# A two-helix interface with lysozyme

An arginine, with its long aliphatic stem and charged tip, stands at one edge of a mostly helical site on lysozyme, the target of this 75-residue minibinder. All structures and binding effects described here were inferred by computation, not observed.

Target sequence: MGIDNSYDQLRRDEGERLTAYQDHLGYWTIGVGILIDARKGGGLLPEESAFIFNNRLRLLERELELRLPWVKKLDPARRGVLVNMAYQMGIAGLLGFKNTLALIERGEYAKAASEMLGSKWAQQTPSRANRLSVQMRSGEWQ

Starting binder: SKKKKRKKLIKKLIQLQKDLPIATKKAIKLLKKAKDDPDDDEKVKSTLFNFGLVMNLITTIPNEIASAMRKLIAL

The predicted pose of the binder on its target:
Amino acid sequence: MGIDNSYDQLRRDEGERLTAYQDHLGYWTIGVGILIDARKGGGLLPEESAFIFNNRLRLLERELELRLPWVKKLDPARRGVLVNMAYQMGIAGLLGFKNTLALIERGEYAKAASEMLGSKWAQQTPSRANRLSVQMRSGEWQ
Amino acid sequence: SKKKKRKKLIKKLIQLQKDLPIATKKAIKLLKKAKDDPDDDEKVKSTLFNFGLVMNLITTIPNEIASAMRKLIAL
């Protein structure tokens, strides 16, 4: 009887799962009983999607700046290349681009742009890699 | 001012001309890499794919030059 509000009551009764699961009727659900299965009209609201994404992006940018402090000094578009790559492959994956990162830190953006395209990442996602390489070379959002 | 806009566009054109040989150098390195192991079919195909990506990057420079020239002519 320690429950005295709907928030605590619903969290207890629904439970909280941080990965998708099927409810007892077979419908996809996540979090505190949040229906995400289109067959029953589930899904995120636009503002919920924005909240989750903004939170993830903020945490990623903070970790990027902790691991690579010089990224704070980059122009927004070139910093955006690193954020985009880290979002795709994770911070650890991005840190594996040692030659590219060294070139960017030194301001050798044209060299970094071509260096990026010599990677397996560029082979796997060529359209994304092409846009990000132009953004790195030019300093203009693509 | 027209003078400031003109100067900015000319500086951009100079930088674009400097960027081209830098990207070309990477393309040559990729060709040499493929040449070094000519019997490794997978490595050759993989390396030449990356060469093609660098060539796509190189082709953006003429388009940017054309765009800057159009803006200069319009001043």

That arginine, the target's R137, formed salt bridges with binder D19 on helix 1 and E64 on helix 2. Nearby, helix 2 covered a nonpolar patch around target L117. At each step, a script introduced mutations into the baseline, the best design so far.

## The center of helix 2

The first step, L57Y, replaced a binder leucine that rested against target A113, S114, L117, S133 and V134. It yielded a binder predicted to grip the target far less firmly than the baseline, with no reliable bound arrangement. This largely nonpolar hollow probably suited leucine better than a long, rigid ring with a hydroxyl.

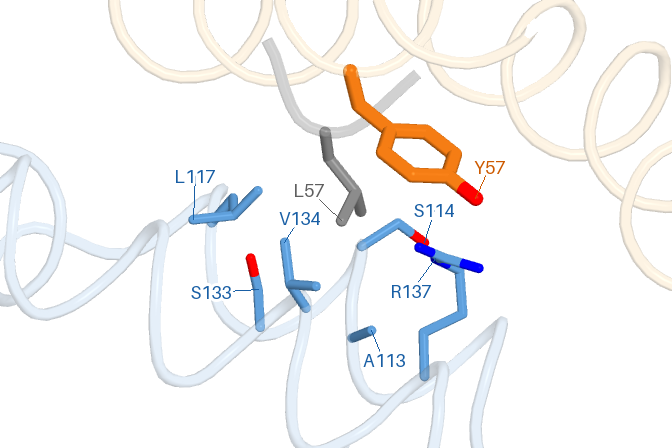
L57Y overlaid on the baseline pose near target A113, L117 and V134, with the old side chain gray, the new one orange and target residues blue. Here and below, any dashes link polar atoms that lie close in one sampled model; the discussion ignores those that don't recur across predictions.

Next, L57E came with F49V and E64W. Binder F49 had touched target Q123 and P126, while E64 had paired with R137. The modelled complex seemed much more loosely bound, and its geometry was uncertain. Burying a charge at 57 and removing a salt-bridge partner were both plausible costs.

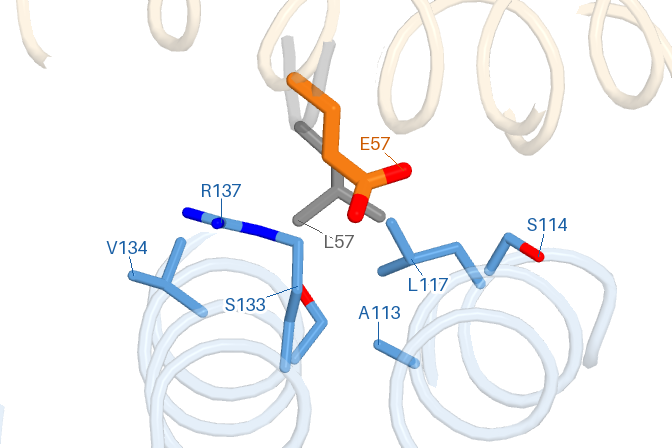
L57E overlaid on the baseline pose near target A113, L117 and V134.

## Around target L117

I22V, L30Y and N50S followed. Binder I22 had contacted target A110 and K111, L30 had no steady partner, and N50 had hydrogen-bonded to Q123 and the backbone of L117 and S119. The binder was expected to bind more tightly, and it became the baseline. V22 kept the same partners, Y30 grazed G118, and S50 bonded to Q123. Binder L53 now reached P126 and N56 engaged N130, although L57 left S114. The smaller serine may have let helix 2 settle differently, but no mutation could be credited alone.

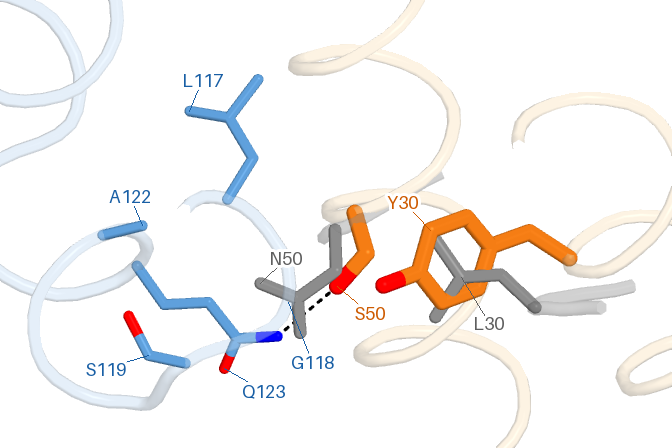
N50S and L30Y near target L117, G118 and Q123.

The next step combined A23L, K26H and L53T. Binder A23 had brushed target S114, K26 had touched S114 and formed a salt bridge with E115, and L53 had lain across L117, A122 and P126. This binder was predicted to grip much worse. L23 reached A110 and H26 hydrogen-bonded to S114 and E115, but T53 retained only L117, and the bonds to N130 vanished. Threonine was probably too short to cover the patch.

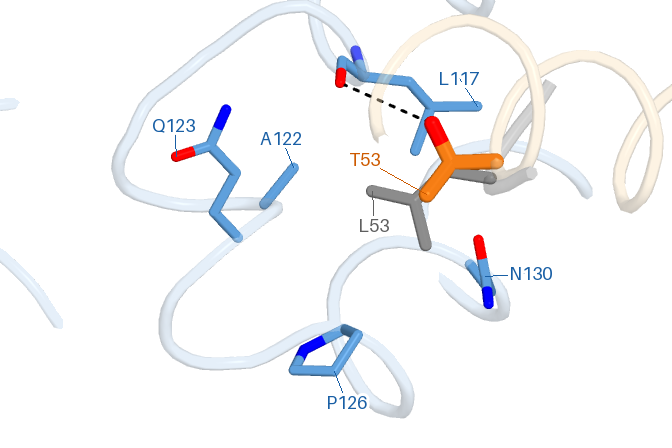
L53T near target L117, A122 and P126.

L53F was then tried with S46A and I61A. Binder S46 had hydrogen-bonded to target Q123, and I61 had leaned on R137. The set yielded a binder computed to hold far less firmly than the baseline, without a dependable pose. The ring may have crowded leucine's space, though the alanines also removed a hydroxyl and nonpolar surface.

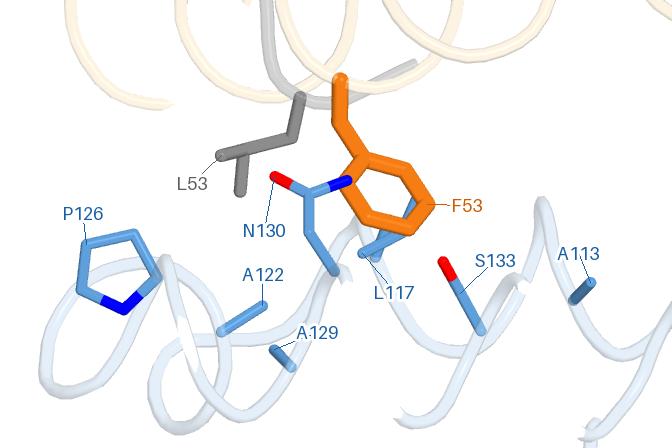
L53F overlaid on the baseline pose near target L117, A122 and N130.

L53Y placed another ring on that patch, alongside V22N beside target A110 and K111, and K26L at the E115 salt bridge. The predicted complex seemed much looser, and the binder could not be placed with confidence. Position 53 may have required leucine's particular shape, but the polarity changes on helix 1 could also have been responsible.

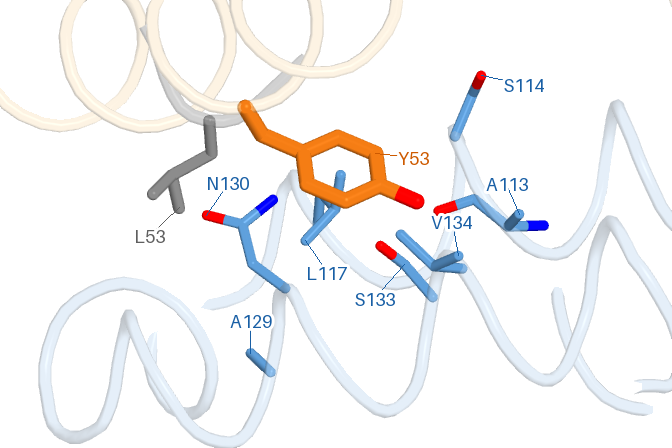
L53Y overlaid on the baseline pose near target L117, N130 and V134.

## Helix 1 and the polar rim

V22I restored the original isoleucine beside target A110 and K111, while S46Q and N56W replaced the binder's hydrogen-bond partners for Q123 and N130. The binder was expected to bind far less tightly. I22 kept valine's contacts, Q46 still met Q123, and W56 lay against N130 and V134. However, the hydrogen bonds to N130 disappeared and L53 left P126, suggesting that added bulk had displaced helix 2.

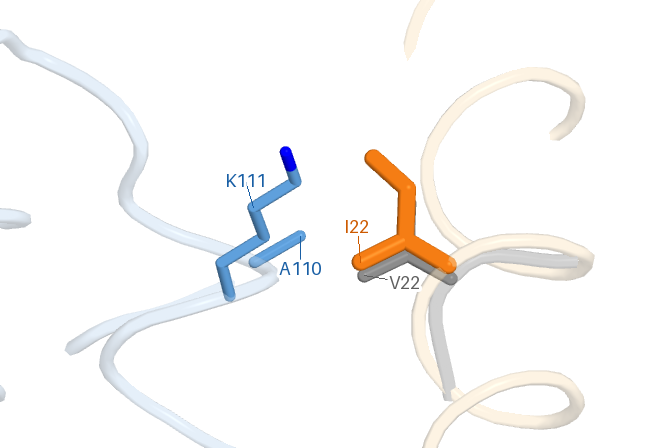
V22I beside target A110 and K111.

K26Y alone exchanged the lysine that touched target S114 and paired with E115. This binder was predicted to grip better, and the mutation was carried forward. Y26 spread across K111, S114 and E115 and hydrogen-bonded to E115. Binder K29 took over the salt bridge, while Y30 bonded to the S114 backbone and settled against G118, although S50 released Q123. Tyrosine probably suited this rim by offering both a broad packing face and a polar tip.

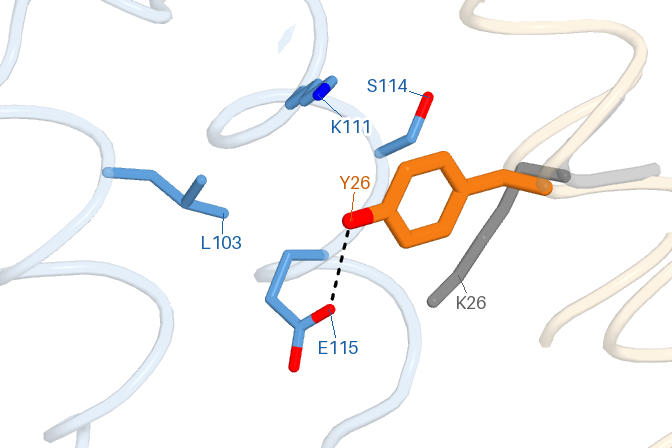
K26Y near target K111, S114 and E115.

K4E reversed a charge near the binder's N terminus, where the lysine had no steady target contact. It yielded a binder modelled to grip about as firmly as the baseline, and was not kept. The glutamate likewise found no partner, presumably being too distant to matter.

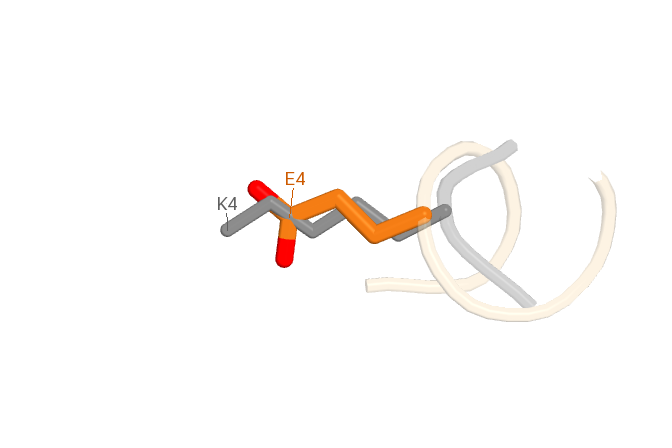
K4E, with no target residue close enough to be drawn.

F49M replaced the binder ring lying against target Q123 and P126. The computed complex seemed about as tightly bound, so the baseline stood. Methionine touched both residues, and S50 regained its bond to Q123. An aromatic ring was apparently unnecessary here.

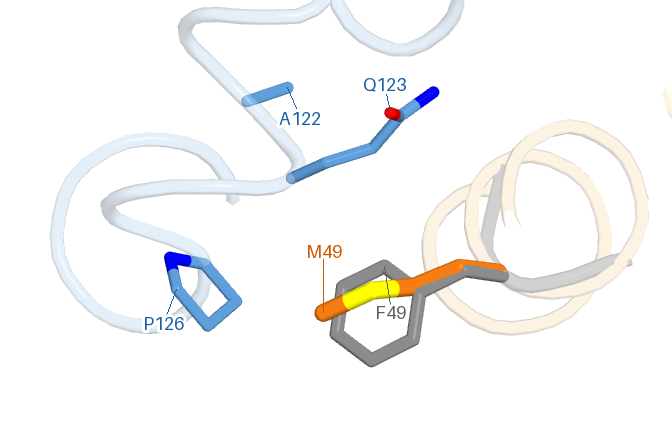
F49M near target Q123 and P126.

K12E, Y30M and N56D altered the binder's salt bridge to target E140, its hold on S114 and G118, and its contact with N130, respectively. Binding was expected to be far weaker. E12 and M30 had no steady partners, Y26 lost K111 and its bond to E115, and the K29 salt bridge broke. D56 kept a hydrogen bond but lost its packing. Repulsion from E140 and loss of the tyrosine may together have loosened helix 1.

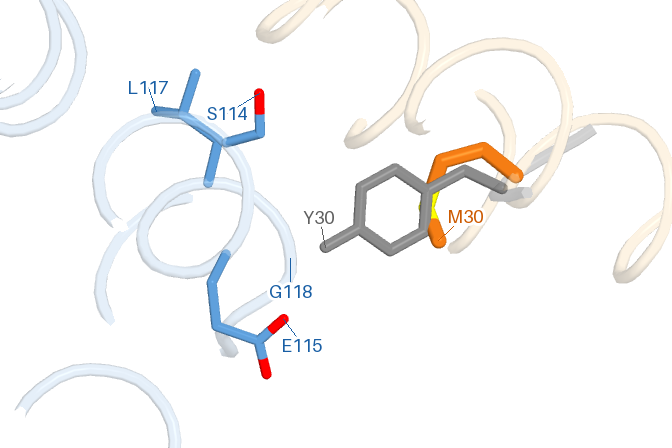
Y30M near target S114 and G118.

K25E changed a helix 1 lysine that had no lasting contact with the target. This binder was predicted to grip about the same, and the baseline was unchanged. Although adjacent to Y26, the glutamate also stayed out of the interface, which likely explained the tolerance.

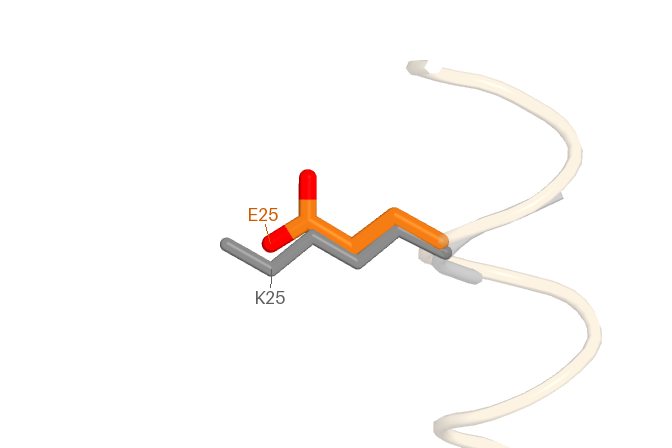
K25E, with no target residue close enough to be drawn.

F49K put a charge in place of the ring against target Q123 and P126. It yielded a binder expected to hold about as firmly as the baseline, and was not adopted. Lysine left P126 but lay along Q123 and bonded to its backbone, while S50 again bonded to Q123. Like methionine, it probably supplied enough aliphatic surface for this edge position.

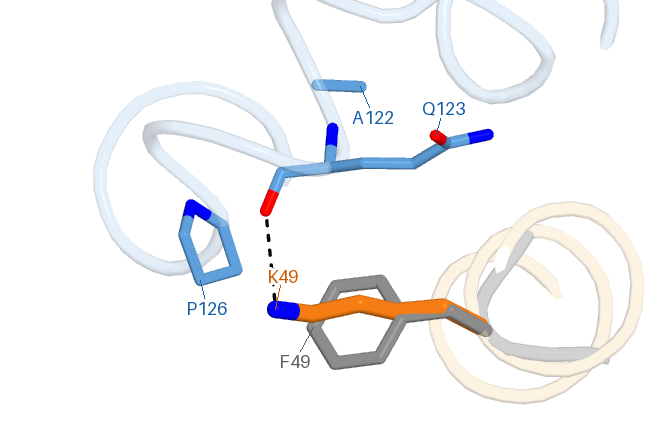
F49K near target Q123 and P126.

## The flanks of helix 2 and target R137

V54M, N56D and T60S came together. Binder V54 had touched target L117, N56 had engaged N130, and T60 had met V134 and hydrogen-bonded to R137. The modelled complex seemed more loosely bound. M54 added contact with S114, and S60 kept threonine's partners. D56 again bonded to N130 without packing against it, and the L53 backbone lost its bond to N130. A poorer fit around that target asparagine was a possible cause.

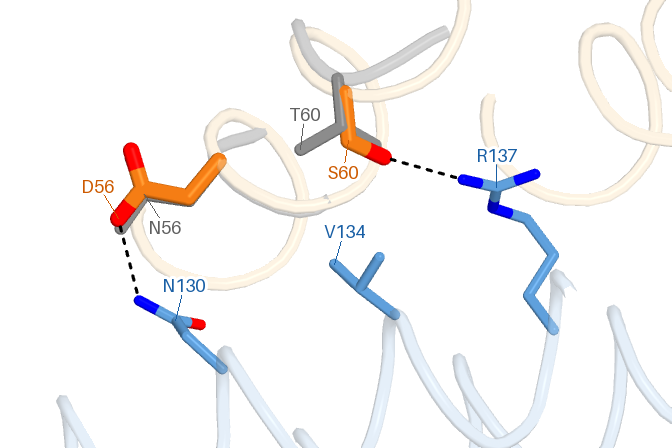
T60S and N56D near target N130, V134 and R137.

T60S, beside target V134 and R137, was next combined with Q17N and K25E, both at binder positions without steady contacts. The binder was expected to bind about as tightly, leaving the baseline in place. S60 lost V134 but kept the bond to R137, and L57 regained S114. Threonine's methyl group thus seemed dispensable, pointing to V54M or N56D in the preceding step.

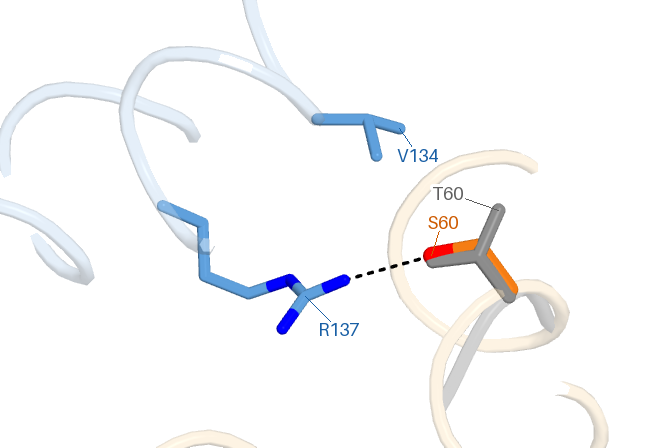
T60S near target V134 and R137.

K12R, D19M and E64K changed the binder's salt-bridge partners for target E140 and R137. This binder was predicted to grip much worse, and no trustworthy pose emerged. R12 preserved its charge, whereas R137 lost both acidic partners and faced a lysine, the likelier explanation.

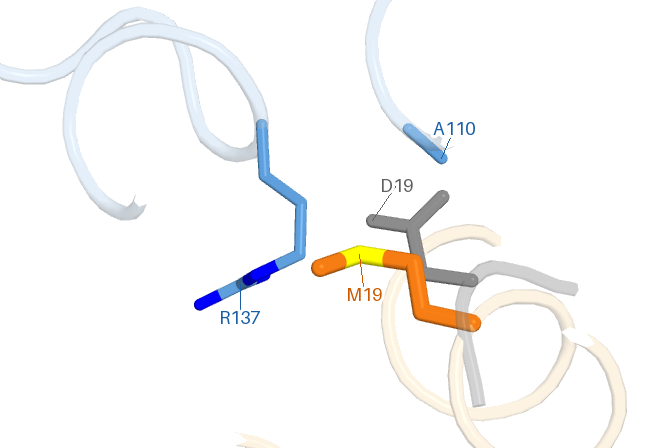
D19M overlaid on the baseline pose near target A110 and R137.

L16G, S46D and L53V followed. Binder L16 had skimmed target R137, the S46 backbone had bonded to Q123, and L53 had covered L117, A122 and P126. They yielded a binder computed to grip far less firmly than the baseline. G16 made no steady contact, D46 stayed with Q123, and V53 lost A122 and P126. Like threonine, valine appeared too short, although glycine may also have destabilized helix 1.

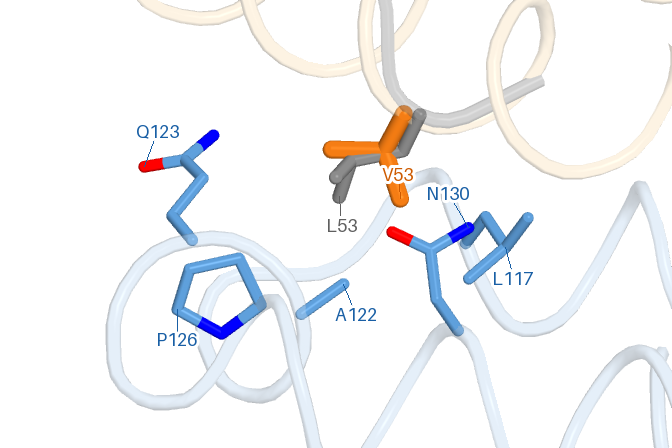
L53V near target L117, A122 and P126.

Y30L, V54I and L57M were all nonpolar replacements. Binder Y30 had held target S114 and G118, V54 had touched L117, and L57 had filled the hollow reaching from A113 to R137. The predicted complex seemed looser. I54 kept L117, and M57 kept leucine's partners except R137. L30 made no steady contact and, as with Y30M, the Y26 contact with K111 and the K29 salt bridge disappeared. Tyrosine at 30 may therefore have steadied its neighbors.

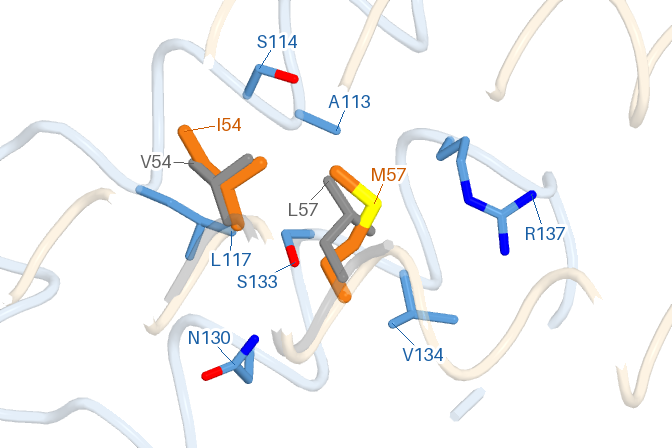
L57M and V54I near target L117, V134 and R137.

S46Y alone enlarged the binder serine whose backbone bonded to target Q123. The binder was expected to bind far less tightly, with no well-defined pose. A backbone bond did not explain such sensitivity. The ring may simply not have fitted, but crowding could not account for the earlier alanine variant, which carried other mutations.

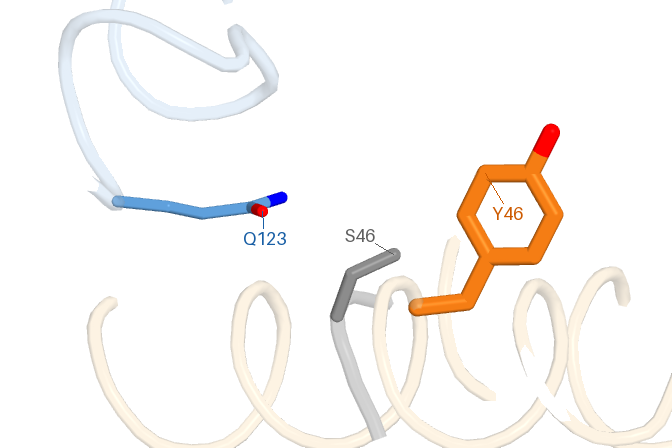
S46Y overlaid on the baseline pose beside target Q123.

## What this site asks of a binder

The best design carried I22V, K26Y, L30Y and N50S. It was predicted to bind far more tightly than the starting binder, with a confidently modelled interface.

Final binder: SKKKKRKKLIKKLIQLQKDLPVATKYAIKYLKKAKDDPDDDEKVKSTLFSFGLVMNLITTIPNEIASAMRKLIAL

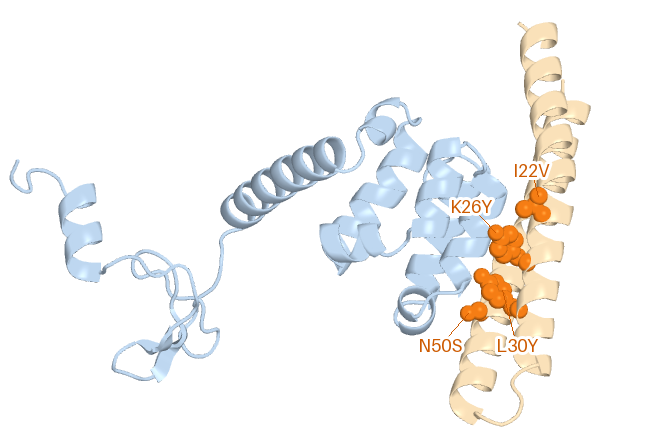
The whole final complex, with the target pale blue, the binder pale orange and side chains that differ from the start shown as orange spheres.

The predictions favored leucines at binder positions 53 and 57, with valine at 54, over the patch around target L117. On helix 1, they favored tyrosines at 26 and 30 along the stretch from target K111 to G118. The polar contacts worth retaining were binder D19, E64 and a hydroxyl at 60 for R137, K12 for E140, K29 for E115, N56 for N130, and serines at 46 and 50 near Q123 and L117. Binder positions 4, 17, 25 and 49 tolerated the changes tried.

Tyrosine at 46 or 57 was the clearest thing to avoid, each having been tested alone. With less certainty, because the mutations came in groups, the predictions also disfavored shorter or aromatic residues at 53, a charge at 57, and removal of the acids facing target R137.